Client: How does an antibody grip a surface that mixes oily side chains, charged ones and polar backbone? That is the problem at this site on the Holliday junction resolvase from Lacticaseibacillus.

Target: MTQYAQRAFTGEPLEGPIDFRLKIYRPIQKAGSKALKAKKVSGEILPTVKPDLDNVYKAVSDALTGIVYVDDNQVTDLLVIKRYSDNPRVEVEIKGLE

Starting antibody Fv: VH: QVQLVQSGAEVKKPGSSVKVSCKASGGSLLLSKFSWVRQAPGQGLEWMGWISRLLDYENYAQKFQGRVIITADESSNTAYMELNSLKSEDTAVYYCAKSPLPIYVGGKPNDPLLGDIWGQGTMVTVSS VL: DIVLTQTPLSLPVSLGDQASISCRSSQSLLDDDDYTSLHWYLQKPGQSPKLLIYKVSNRASGVPDRFSGSGSGTDFTLKISRVEAEDLGVYFCSQDYNYTPYTFGAGTKLELK

Consultant: All structures and binding effects here are computed, not measured. Numbering is sequential along each chain. Antibody residues are marked heavy or light; unmarked residues are the target's.

Client: Trial 1 changes heavy isoleucine 103 to glutamine, lysine 108 to tyrosine and proline 112 to alanine. Only the isoleucine has steady contacts, with Met1, Tyr4 and Val92. Does binding weaken or strengthen?

Consultant: Neither; predicted binding is steady, so the starting design stays. The pose shifts, heavy Gln103 pairs its backbone with Val90 and Val92, and heavy Tyr108 meets Phe9, Leu14 and Ile94. These gains may offset the isoleucine's lost packing.

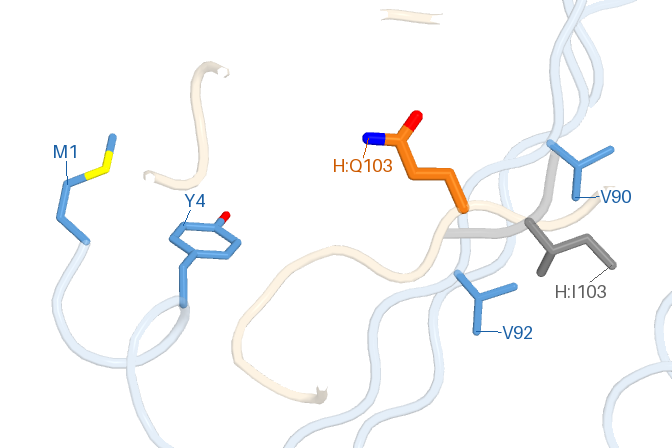
Heavy isoleucine 103 (gray) to glutamine (orange), with target Met1, Tyr4, Val90 and Val92 in blue. Each close-up shows one of several predicted models, with close polar atoms joined by dashes; the description keeps to bonds found in a majority of the models.

Client: Trial 2 changes heavy tyrosine 57 to lysine, leucine 101 to lysine and leucine 114 to proline. The originals respectively touch Pro27, graze Tyr4 and Val90, and touch Arg7. What does this do to affinity?

Consultant: Reduces it sharply, by prediction. No reliable pose emerges, so contacts cannot explain it, though charges replacing nonpolar surfaces may be costly.

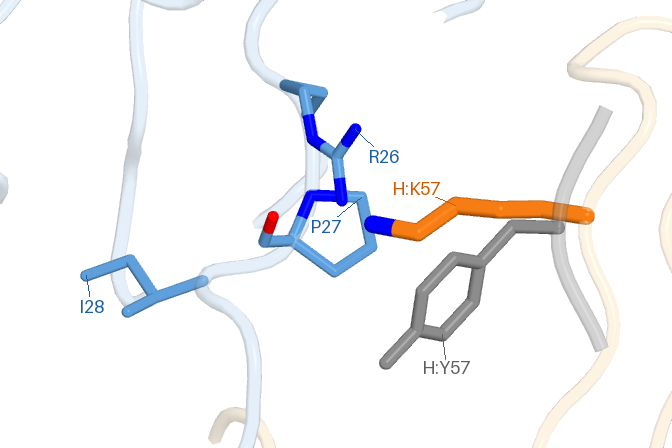
Heavy tyrosine 57 to lysine, overlaid on the earlier pose, near target Arg26, Pro27 and Ile28.

Client: Trial 3 changes heavy leucine 55 to phenylalanine, isoleucine 103 to leucine and leucine 114 to alanine. The first touches Pro27 and Pro88, the second Met1, Tyr4 and Val92, the third Arg7. What happens to binding?

Consultant: It is predicted to be roughly unchanged, so nothing is kept. In a shifted pose, heavy Phe55 adds Tyr25 and Arg26, heavy Leu103 meets Tyr4 and Val90, and heavy Ala114 loses Arg7. Gains and losses may cancel.

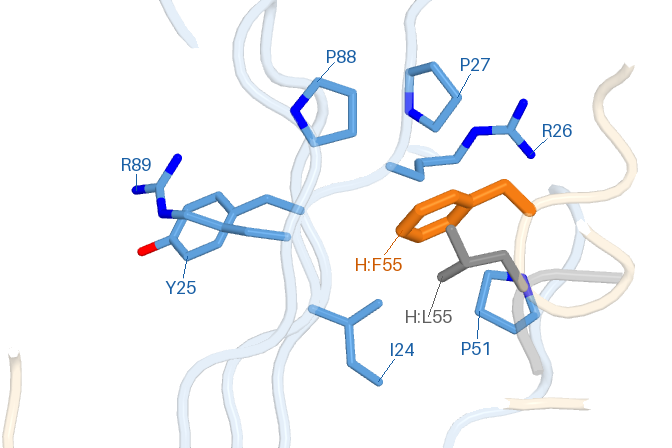
Heavy leucine 55 to phenylalanine, near target Tyr25, Arg26, Pro27 and Pro88.

Client: Trial 4 changes heavy glycine 106 to leucine and aspartate 111 to glutamine. The glycine has no steady contact; the aspartate grazes Arg7. Is binding up, down or flat?

Consultant: Down, in the prediction. With no dependable pose, lost loop flexibility is only a guess.

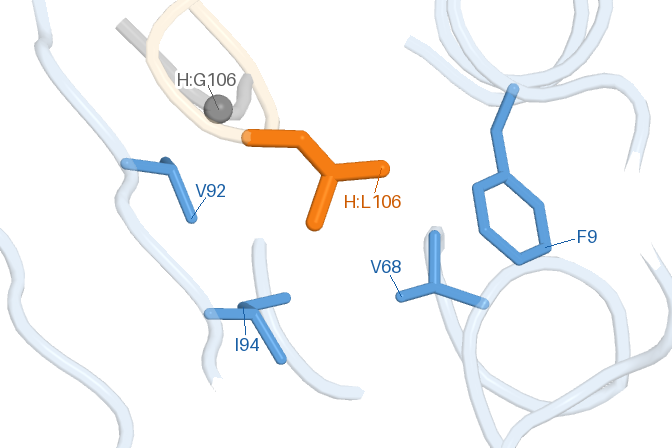
Heavy glycine 106 to leucine, near target Phe9, Val68, Val92 and Ile94.

Client: Trial 5 changes heavy isoleucine 103 to phenylalanine, aspartate 111 to threonine and leucine 114 to alanine. The isoleucine lies against Met1, Tyr4 and Val92, the others by Arg7. Does binding weaken or strengthen?

Consultant: It is predicted to weaken. The ring may be too bulky, but the pose is uncertain and no mutation is isolated.

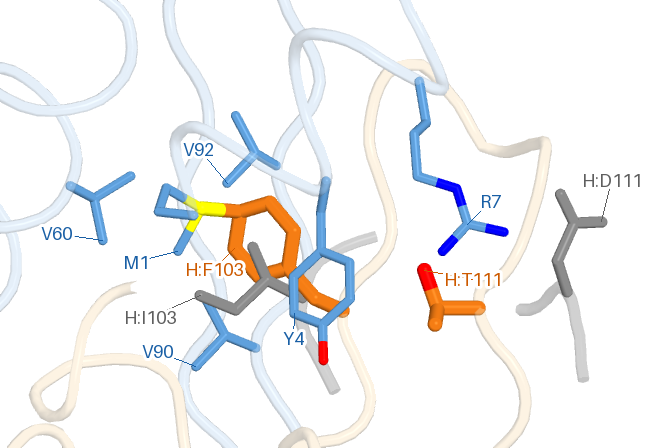
Heavy isoleucine 103 to phenylalanine and aspartate 111 to threonine, near target Met1, Tyr4, Arg7 and Val92.

Client: Trial 6 changes heavy leucine 55 to phenylalanine, glycine 106 to asparagine and asparagine 110 to isoleucine. Only the leucine has steady partners, Pro27 and Pro88. What does this do to affinity?

Consultant: Raises predicted affinity, making this the best design so far. The pose shifts, and heavy Phe55 covers Tyr25, Arg26, Pro27 and Pro88. Heavy Asn106 hydrogen-bonds to the backbone of Val92 and Ile94, while heavy Ile110 has no steady contact. Broader packing and bonds along the target's strand plausibly both help.

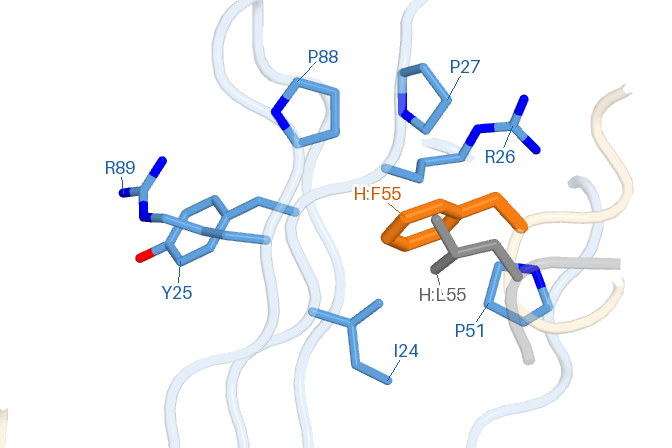
Heavy leucine 55 to phenylalanine, beside target Tyr25, Arg26, Pro27 and Pro88.

Client: Building on that, trial 7 changes heavy valine 105 to tryptophan, heavy proline 109 to phenylalanine and light tyrosine 99 to isoleucine. The valine touches Phe9, the proline nothing steadily, the tyrosine Pro27 and Pro88. What happens to binding?

Consultant: Modelled binding gets weaker. Heavy Trp105 adds Ala5, Ala8, Leu64 and Val92, but neither other replacement engages the target. Losing an aromatic ring against two prolines may outweigh that gain.

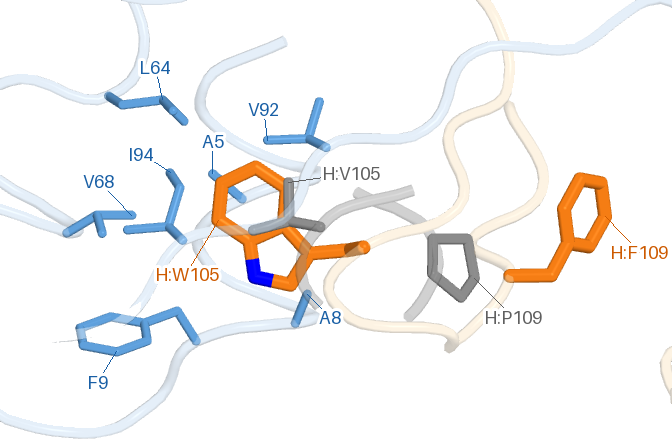
Heavy valine 105 to tryptophan and proline 109 to phenylalanine, near target Ala5, Ala8, Phe9 and Leu64.

Client: Trial 8 changes heavy tyrosine 104 to valine and valine 105 to methionine. The tyrosine touches Arg89 and pairs its backbone with Val90 and Val92; the valine touches Phe9. Up, down or flat?

Consultant: Flat, as computed, and neither is kept. Heavy Val104 retains the pairing and touches Glu91; heavy Met105 reaches Ala5, Ala8 and Phe9. Backbone bonds need no ring, which may explain the tolerance.

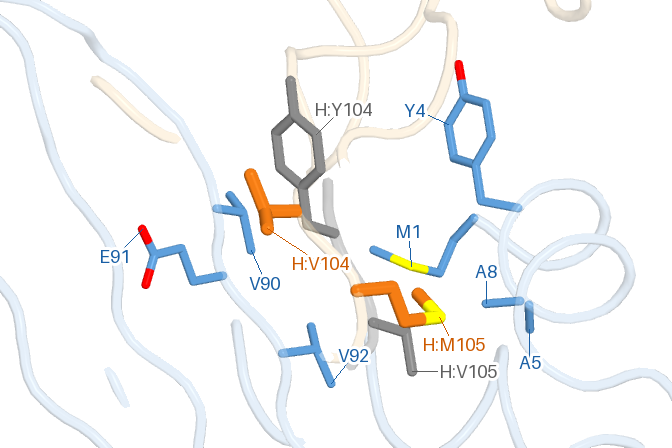
Heavy tyrosine 104 to valine and valine 105 to methionine, near target Ala5, Ala8, Val90, Glu91 and Val92.

Client: Trial 9 changes heavy leucine 101 to proline, heavy isoleucine 103 to leucine and light aspartate 31 to lysine. Only the isoleucine has a steady partner, Val90. Does binding weaken or strengthen?

Consultant: It is predicted to strengthen, and all three carry forward. Heavy Leu103 keeps Val90, heavy Pro101 grazes it, and light Lys31 has no steady contact. Elsewhere, heavy Glu58's backbone bonds to Lys30. The contacts explain little; proline may stiffen the loop.

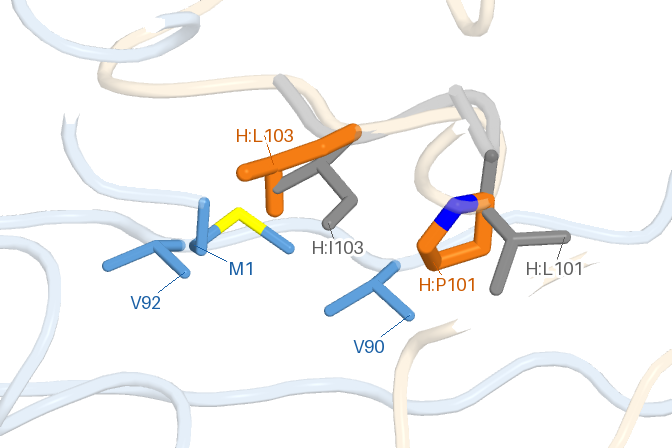
Heavy isoleucine 103 to leucine and leucine 101 to proline, near target Met1, Val90 and Val92.

Client: Trial 10 changes heavy aspartate 111 to threonine and light proline 101 to serine. The aspartate brushes Tyr4; the proline has no steady partner. What does this do to affinity?

Consultant: Raises it, by prediction, and both are kept. Heavy Thr111 and heavy Pro112 settle against Tyr4, while light Ser101 stays clear. An uncharged neighbour may suit that ring better.

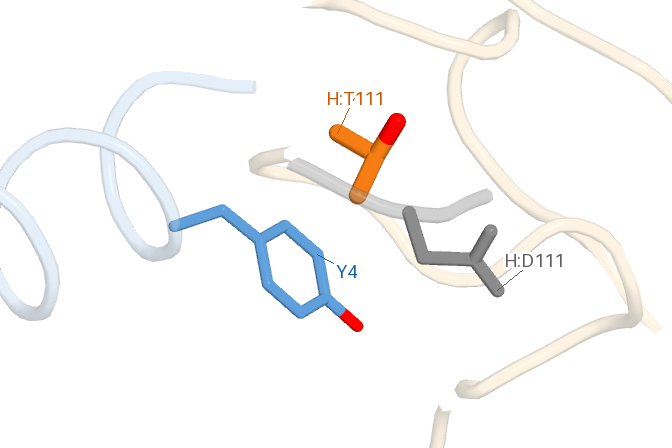
Heavy aspartate 111 to threonine, beside target Tyr4.

Client: Trial 11 changes heavy leucine 31 to valine, glycine 107 to arginine and isoleucine 110 to threonine. The leucine touches Met1, Ala59 and Val60, the glycine grazes Glu93, and the isoleucine now touches Tyr4. What happens to binding?

Consultant: Predicted binding gets much weaker. Heavy Val31 keeps only Met1, heavy Arg107 merely grazes Glu93, and heavy Thr110 stays on Tyr4. Valine may be too short to reach the helix, though the others could share the blame.

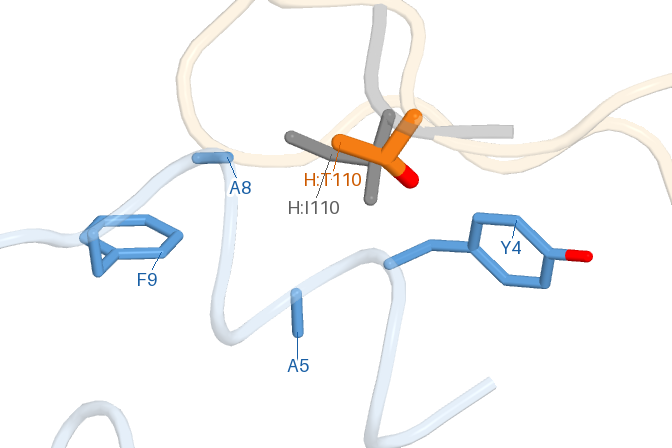
Heavy isoleucine 110 to threonine, near target Tyr4, Ala5, Ala8 and Phe9.

Client: Trial 12 changes heavy leucine 113 to threonine, light alanine 60 to tyrosine and light aspartate 96 to asparagine. None has a steady contact beforehand. Up, down or flat?

Consultant: Flat, in the prediction, so the best design so far stands. Only light Tyr60 gains partners, Gln3 and Tyr4, apparently to little net effect.

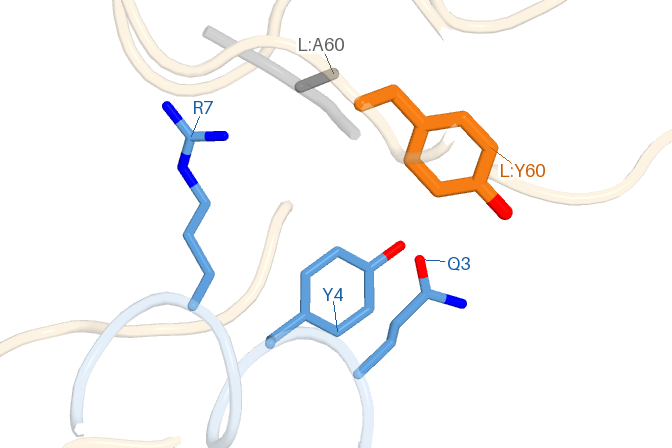
Light alanine 60 to tyrosine, near target Gln3, Tyr4 and Arg7.

Client: Trial 13 changes heavy leucine 31 to phenylalanine, leucine 103 to alanine and tyrosine 104 to phenylalanine. The first touches Met1, Ala59 and Val60, the second Met1 and Val90, the third the strand from Arg89 to Val92. Does binding weaken or strengthen?

Consultant: It weakens, as modelled. Heavy Phe31 adds Val56 and heavy Phe104 keeps the strand contacts, but heavy Ala103 scarcely reaches Met1 and Val90. That lost hydrophobic filling is the likeliest cause.

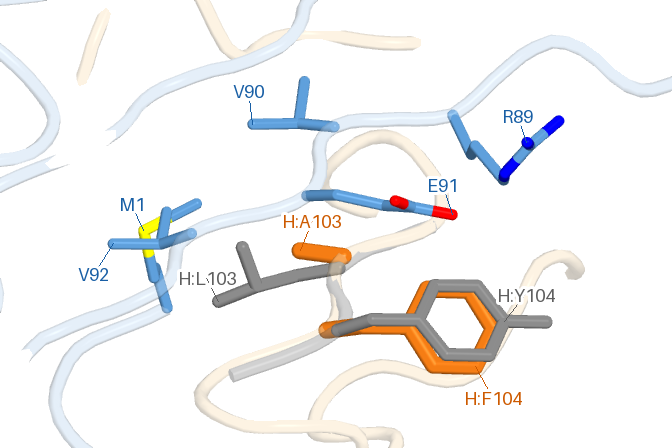
Heavy tyrosine 104 to phenylalanine and leucine 103 to alanine, near target Met1, Arg89, Val90 and Glu91.

Client: Trial 14 changes heavy tyrosine 57 to serine, proline 102 to leucine and tyrosine 104 to arginine. The first touches Pro27 and Lys30 and bonds to Ile28's backbone. The proline pairs with Val90, the last with Val90 and Val92. What does this do to affinity?

Consultant: Reduces predicted affinity. Heavy Ser57 only skims Pro27, and the loop slides along the strand: heavy Leu102 pairs with Val90 and Val92, heavy Arg104 with Val92 and Ile94. The arginine's salt bridge to Glu93 apparently cannot repay the lost packing, including on Asn55 and Val56.

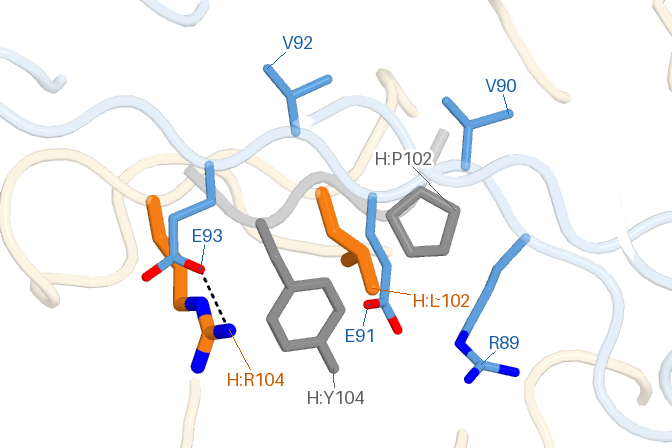
Heavy tyrosine 104 to arginine and proline 102 to leucine along target Arg89 to Glu93, with the old binder overlaid on the new pose.

Client: Trial 15 changes heavy phenylalanine 55 to tyrosine, tyrosine 57 to glycine and glycine 115 to phenylalanine. The first covers Tyr25 to Pro27 and Pro88, the second Pro27, Ile28 and Lys30, the third nothing steadily. What happens to binding?

Consultant: It is expected to get far weaker. Heavy Tyr55 keeps only Arg26 and Pro27, and neither other replacement holds the target. Dismantling this aromatic patch probably drives the loss.

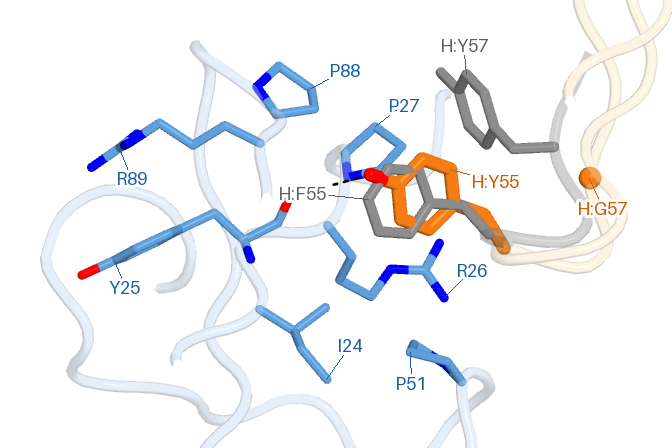
Heavy phenylalanine 55 to tyrosine and tyrosine 57 to glycine, near target Tyr25, Arg26, Pro27 and Pro88.

Client: Trial 16 changes heavy proline 100 to aspartate, proline 109 to serine and leucine 114 to alanine. Only the first has steady partners, Met1 and Tyr4. Up, down or flat?

Consultant: Up, by prediction, and all three are kept. Heavy Asp100 rests on Met1 and hydrogen-bonds to its backbone; the others stay clear. A carboxylate may suit the target's amino terminus, outweighing packing lost elsewhere on Tyr4, Val56 and Val60.

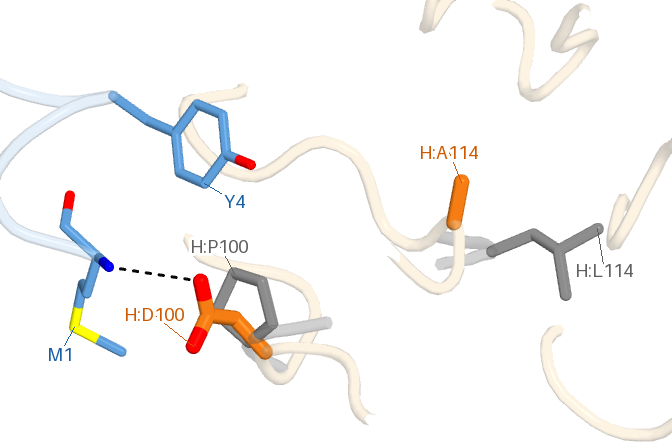
Heavy proline 100 to aspartate and leucine 114 to alanine, with target Met1 and Tyr4.

Client: Trial 17 changes heavy leucine 30 to tyrosine, heavy lysine 108 to valine and light arginine 59 to glutamate. The leucine touches Asn55, the lysine bonds to Ala8's backbone, and the arginine's backbone bonds to Arg7. Does binding weaken or strengthen?

Consultant: It is predicted to weaken. The pose shifts, heavy Tyr30 meets Ala59, both hydrogen bonds vanish, and heavy Pro102 no longer pairs with Val90. Losing those anchors may explain it.

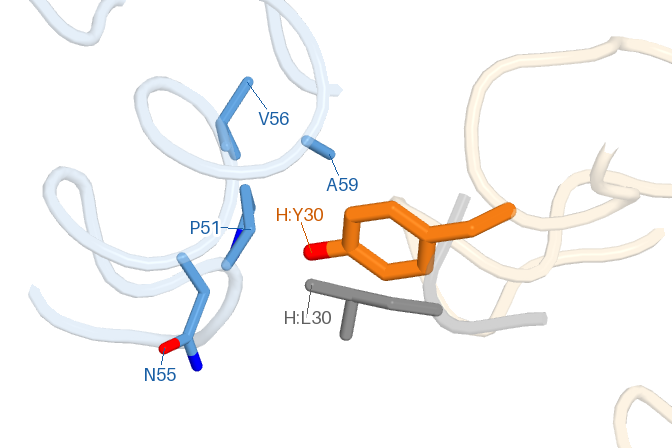
Heavy leucine 30 to tyrosine, near target Pro51, Asn55, Val56 and Ala59.

Client: Which design is best overall?

Consultant: The one from trial 16, which also carries the mutations of trials 6, 9 and 10. It is predicted to bind far better than the start, with a confidently modelled interface.

Final design: VH: QVQLVQSGAEVKKPGSSVKVSCKASGGSLLLSKFSWVRQAPGQGLEWMGWISRLFDYENYAQKFQGRVIITADESSNTAYMELNSLKSEDTAVYYCAKSDPPLYVNGKSITPLAGDIWGQGTMVTVSS VL: DIVLTQTPLSLPVSLGDQASISCRSSQSLLKDDDYTSLHWYLQKPGQSPKLLIYKVSNRASGVPDRFSGSGSGTDFTLKISRVEAEDLGVYFCSQDYNYTSYTFGAGTKLELK

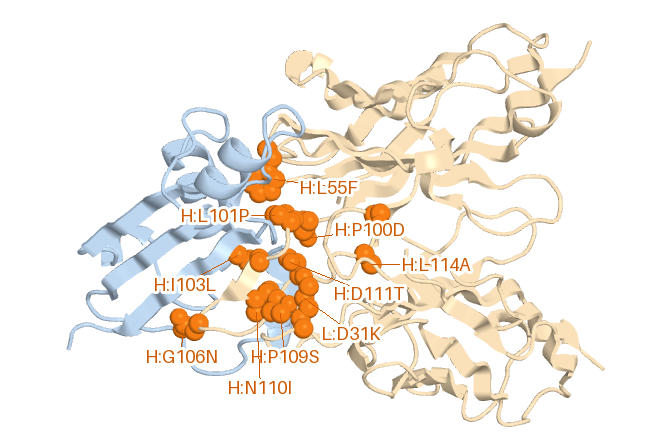
The final complex, target pale blue and binder pale orange, with side chains that differ from the start as orange spheres.

Client: What does this target want from a binder?

Consultant: The predictions favor a loop whose backbone pairs with Val90 and Val92, through heavy Pro102, Tyr104 and Asn106. They favor aromatic rings around Pro27 and Pro88, from heavy Phe55, heavy Tyr57 and light Tyr99. Near Met1, they favor leucine-sized side chains at heavy 31 and 103 and a hydrogen-bond acceptor at heavy 100. Beside Tyr4, uncharged residues at heavy 110 to 112 seem to suit.

They argue against shrinking heavy 31, 57 or 103, or giving up established hydrogen bonds for extra bulk or a salt bridge. Because the mutations come in groups, each single-position preference remains an inference.